Researcher: The target is a DUF336-domain-containing protein from Saccharomycetales: MSNAFFSYSLEEIDHYESDKIALPHFDSSIAWQIGLYAHKLAQGYDKPMLIDISLSNGQVLFHAPSKNGIVLDNEHWVTRKKNTAFRFGKSSFYMGRKMAMKQMSAEKALFVDSKEYAFHGGSVPIKISGTDQICGALTVSGLAQIDDHLFVLQVLKDTRHSLIK

The starting minibinder is: NKKVTKAVVKYARRKYRKKFSHLSKKEFDEKFEPDSEDLKERAELYKEEGFSDKRIIKIFKDGIDSYANSDLDDDDYR

Where do they meet?

Modeller: These structures and outcomes are computed, so experiments might show different effects on binding. The binder's first two helices gather around target Phe6, with binder Arg42 and Tyr46 reaching target Glu12. Its third helix and tail lie against target Arg97, Ala100 and Met101, and its Arg78 rests on target Trp77, His120 and Gln145.

Researcher: What comes of Asp76 to Tyr, in the binder's tail?

Modeller: Predicted affinity falls. Asp76 makes a backbone hydrogen bond with target Gln145, while the variant has no reliable placement. Tyrosine could make the same bond, so that contact doesn't explain the loss.

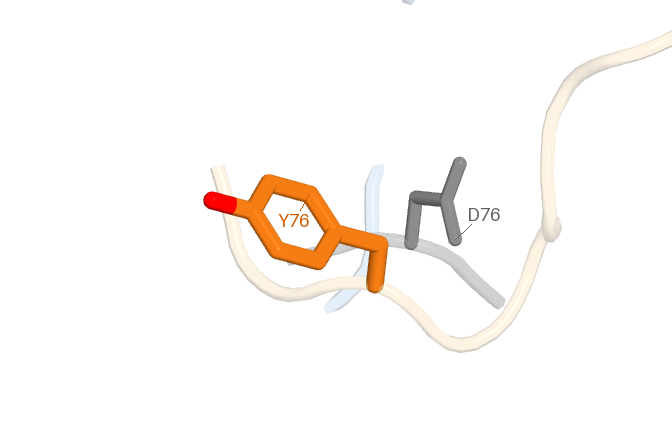
Binder Asp76 to Tyr, with the old side chain gray and the new one orange; target residues, blue in these close-ups, are too distant to appear here. These views use one predicted model apiece and draw its polar contacts as dashes; the description keeps to bonds found in a majority of the models.

Researcher: And Tyr16 to Phe, in the first helix?

Modeller: It underperforms in silico. Tyr16 lies against target Phe6, and with phenylalanine the binding mode becomes uncertain. The ring survives the substitution, which suggests the hydroxyl matters.

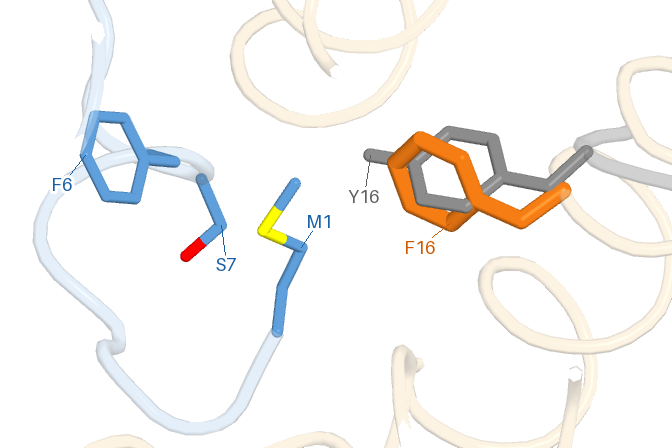
Binder Tyr16 to Phe, with target Met1, Phe6 and Ser7.

Researcher: How does Lys31 to Gln fare, in the second helix?

Modeller: It is expected to be a weaker binder. Lys31 has no lasting target contact here, so the contacts don't tell us why the variant fails to dock convincingly.

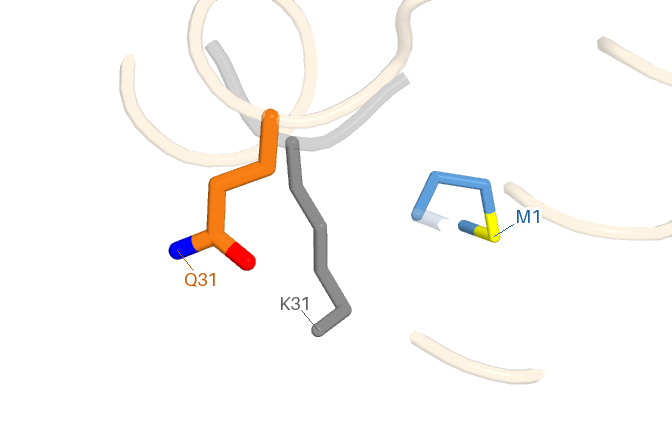
Binder Lys31 to Gln, overlaid on the earlier pose near target Met1.

Researcher: What about Ser66 to Lys, in the third helix?

Modeller: That is predicted to impair binding, leaving no dependable pose. Ser66 sits against target Met101, where a long, charged side chain may be hard to accommodate.

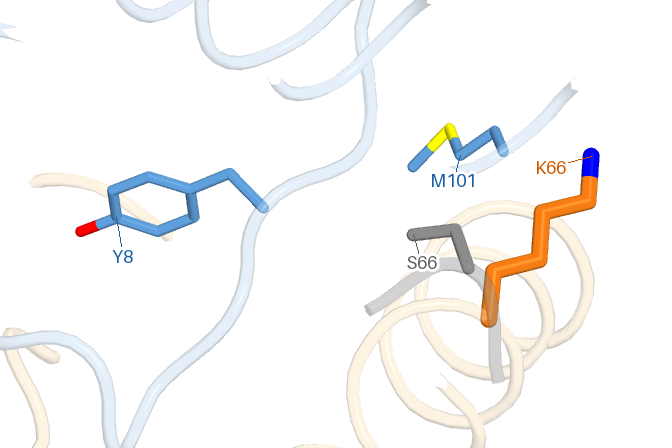
Binder Ser66 to Lys, beside target Tyr8 and Met101.

Researcher: And Gly63 to Ala, in the same helix?

Modeller: Predicted affinity drops. Gly63 only grazes target Ser7, Tyr8 and Ser9, and the alanine variant cannot be placed with confidence. Perhaps even a methyl group crowds this close approach.

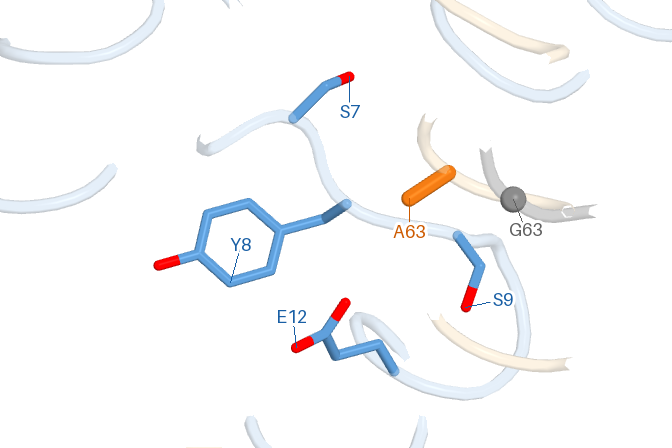
Binder Gly63 to Ala, with target Ser7, Tyr8, Ser9 and Glu12.

Researcher: What does Leu72 to Met do in the tail?

Modeller: It is expected to reduce affinity. Leu72 nestles against target Arg97 and Ala100, whereas the methionine variant finds no clear position. Both residues are hydrophobic, so leucine's branched shape may be what suits the spot.

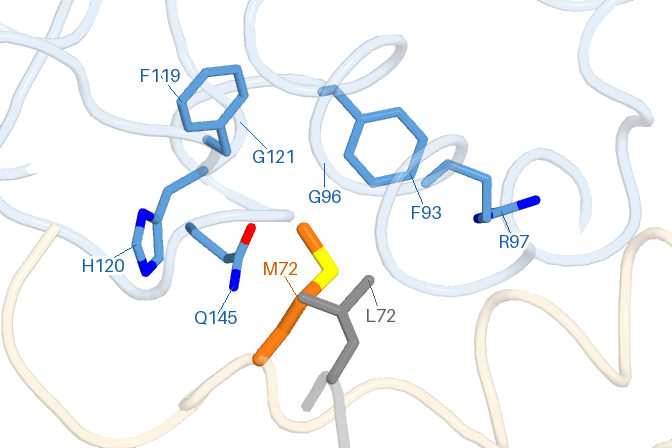
Binder Leu72 to Met, among target residues including Phe93, Arg97 and His120.

Researcher: How about Glu33 to Ala, in the second helix?

Modeller: Predicted affinity is about unchanged. The backbone hydrogen bond to target Asn3 disappears and the binder shifts. Its Arg55 gains a salt bridge with target Glu11, while its Asp74 loses one with target Arg97. Such exchanges may cancel out, and the starting design remains the incumbent.

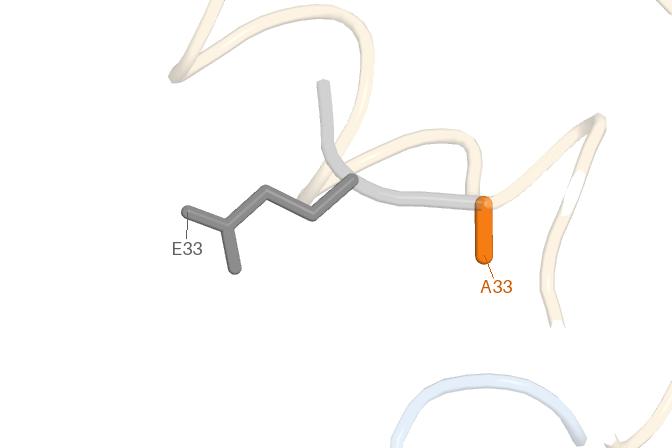
Binder Glu33 to Ala, with the old binder overlaid on the new pose and no target residue close enough to draw.

Researcher: And Asp74 to Leu, in the tail?

Modeller: The variant underperforms in silico and has no trustworthy pose. Asp74 forms a salt bridge with target Arg97, and meets target Ile146 through packing and a backbone hydrogen bond. Leucine cannot supply the charge pairing, a plausible cause.

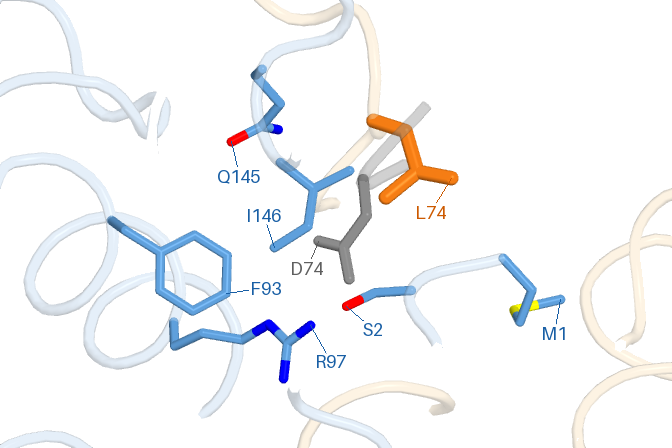
Binder Asp74 to Leu, overlaid on the earlier pose near target Phe93, Arg97, Gln145 and Ile146.

Researcher: What happens with Tyr16 to Glu?

Modeller: Binding is predicted to weaken, and the docking is unresolved. Glutamate offers no ring to lay against target Phe6. Since phenylalanine also falls short, this position may need both ring and hydroxyl.

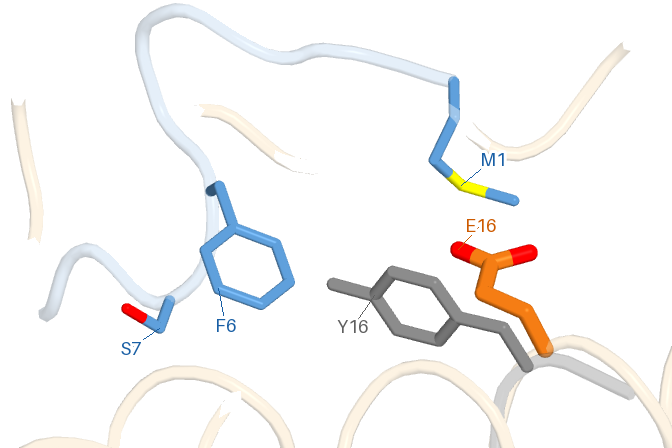
Binder Tyr16 to Glu, set on the earlier pose beside target Met1, Phe6 and Ser7.

Researcher: And Ser70 to Pro, just past the third helix?

Modeller: A weaker binder is expected. Ser70 touches target Ala100, but with proline no convincing complex emerges. Proline restricts the backbone and lacks an amide hydrogen, so it may redirect the tail.

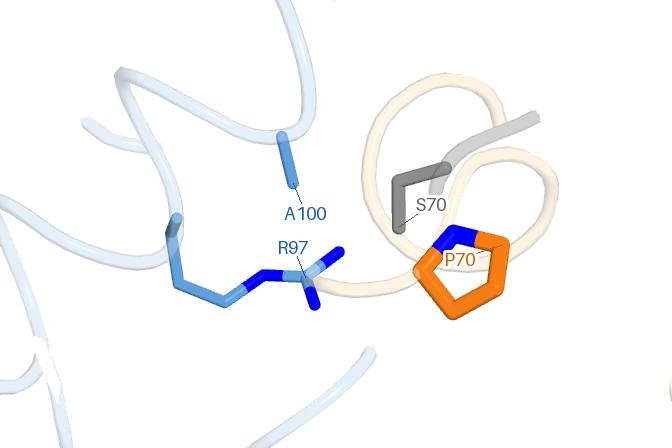
Binder Ser70 to Pro, with target Arg97 and Ala100.

Researcher: What about Arg42 to Tyr, in the second helix?

Modeller: It is predicted to impair binding. Arg42 hydrogen-bonds to target Ser7 and the Phe6 backbone, leans on Tyr8 and forms a salt bridge with Glu12. The variant's placement is uncertain, probably because tyrosine cannot reproduce that charged network.

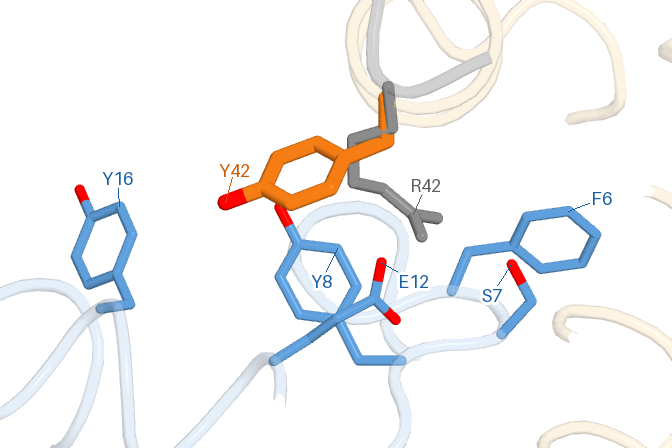
Binder Arg42 to Tyr, overlaid on the earlier pose near target Phe6, Ser7, Tyr8 and Glu12.

Researcher: And Tyr46 to Phe, a turn further along?

Modeller: Predicted affinity rises, making this the incumbent. Phe46 gives up the hydrogen bond to target Glu12 but still packs there, and now meets target His15 too. Binder Glu49 gains a hydrogen bond to His15 and a salt bridge with target Lys20, though some contacts elsewhere lapse. Losing the hydroxyl may let the ring settle closer against this target helix.

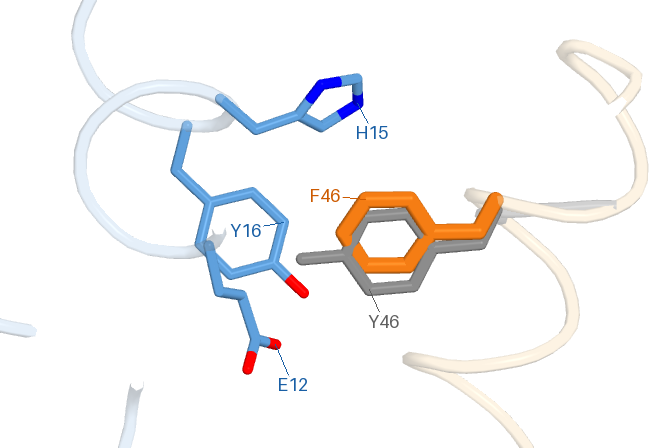
Binder Tyr46 to Phe, with the old binder overlaid on the new pose near target Glu12, His15 and Tyr16.

Researcher: What does Asp35 to Leu do, in the same helix?

Modeller: It outperforms the incumbent in silico and is carried forward with Phe46. Asp35 only brushes target Asn3 and Phe6, and leucine just Asn3, so direct contact explains little. The pose shifts: binder Ser66 gains a hydrogen bond to target Arg97, and binder Arg42 one to target Ser7, while binder Val8 and Val9 leave target Phe6. The benefit may come from this repositioning.

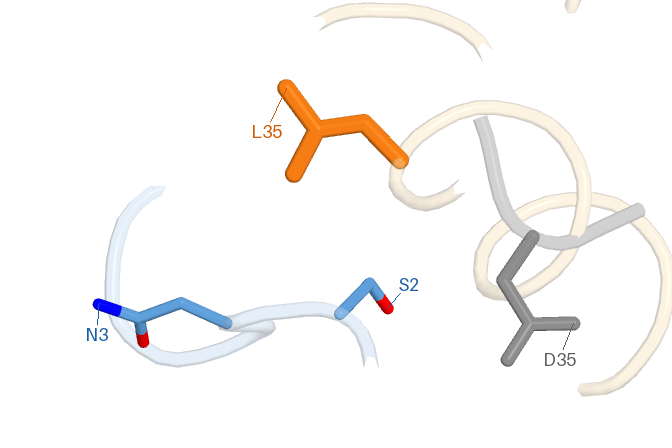
Binder Asp35 to Leu, with the old binder set on the new pose beside target Ser2 and Asn3.

Researcher: How does Tyr67 to Asp fare, in the third helix?

Modeller: It is expected to enhance affinity greatly, and joins Phe46 and Leu35 in the new incumbent. In the preceding design, Tyr67 rests on target Phe6 and Ser7. Asp67 still touches Phe6 and adds a hydrogen bond to its backbone, while binder Tyr16, Phe20 and Lys31 close around target Phe5. A short hydrogen-bond acceptor may pin this stretch of the target so that Phe5 can tuck in.

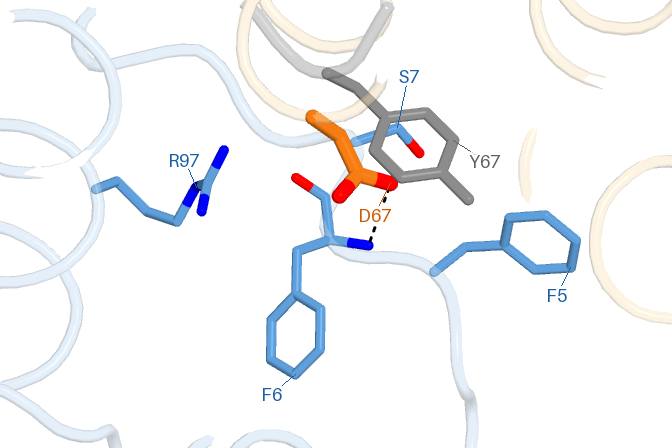
Binder Tyr67 to Asp, with target Phe5, Phe6, Ser7 and Arg97.

Researcher: And Arg42 to Ile?

Modeller: Predicted affinity falls sharply, with no credible pose. In the incumbent, Arg42 bonds to the backbone of target Ser7, lies on Tyr8 and pairs with Glu12. Neither isoleucine nor tyrosine has arginine's charge or flexible reach, which likely accounts for both losses.

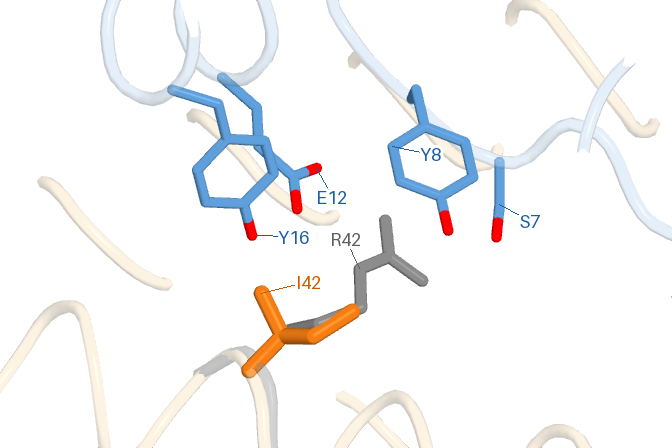
Binder Arg42 to Ile, overlaid on the earlier pose near target Ser7, Tyr8, Glu12 and Tyr16.

Researcher: What about Leu35 to Gln?

Modeller: It performs about equally in silico, so the incumbent stays. Leu35 by now lies against target Phe5, and glutamine does likewise, while binder Arg78 comes near the like charge of target Lys47. Leucine's earlier advantage may therefore owe more to removing aspartate than to adding a hydrophobic group.

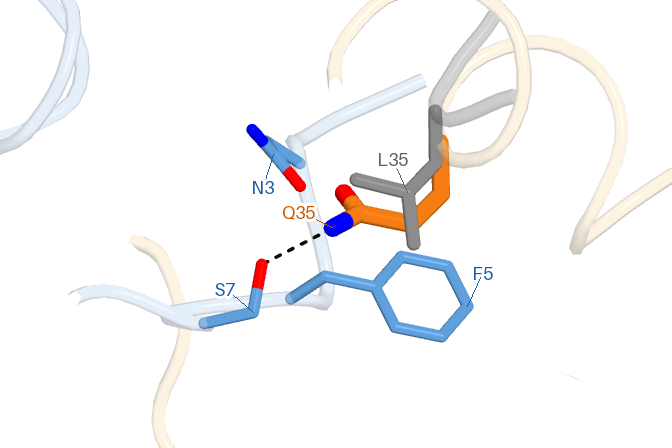
Binder Leu35 to Gln, with target Asn3, Phe5 and Ser7.

Researcher: Which design comes out best overall?

Modeller: The one combining Tyr46 to Phe, Asp35 to Leu and Tyr67 to Asp. It is predicted to bind far better than the start, with a confidently modelled interface.

Its sequence is: NKKVTKAVVKYARRKYRKKFSHLSKKEFDEKFEPLSEDLKERAELFKEEGFSDKRIIKIFKDGIDSDANSDLDDDDYR

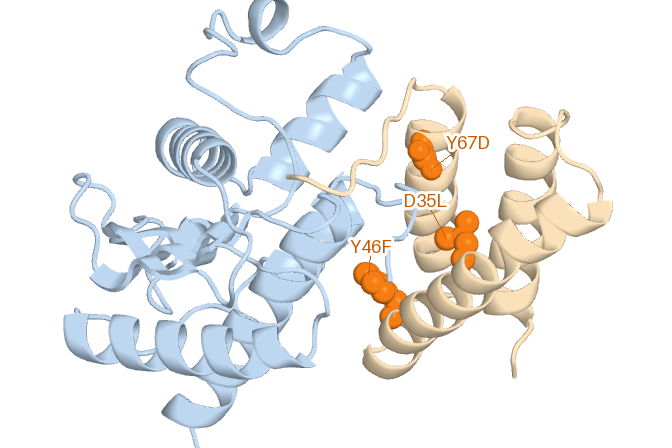
The final complex, with the target pale blue, the binder pale orange and the side chains that differ from the start as orange spheres.

Researcher: So what does this target want from a binder?

Modeller: The predictions favor enclosing target Phe5 with binder Tyr16, Phe20, Lys31 and an uncharged residue at 35, either leucine or glutamine. They favor aspartate at binder position 67 to hold the backbone of target Phe6, and arginine at 42 to link target Ser7, Tyr8 and Glu12. Against the target helix bearing Glu12 and His15, they prefer phenylalanine at 46, flanked by binder Glu49 and Arg55 pairing with target Lys20 and Glu11. Binder Ser66 holds target Arg97, and binder Arg78 anchors the tail at target Trp77, His120 and Gln145, though Arg78 is untested by substitution.

Above all, they argue against trading Arg42 for an aromatic or hydrophobic residue. Judging from the starting design, they also discourage enlarging binder Gly63 or Ser66, stripping Tyr16 of its ring or hydroxyl, replacing Lys31 with glutamine, and disturbing the tail at Ser70, Leu72, Asp74 or Asp76.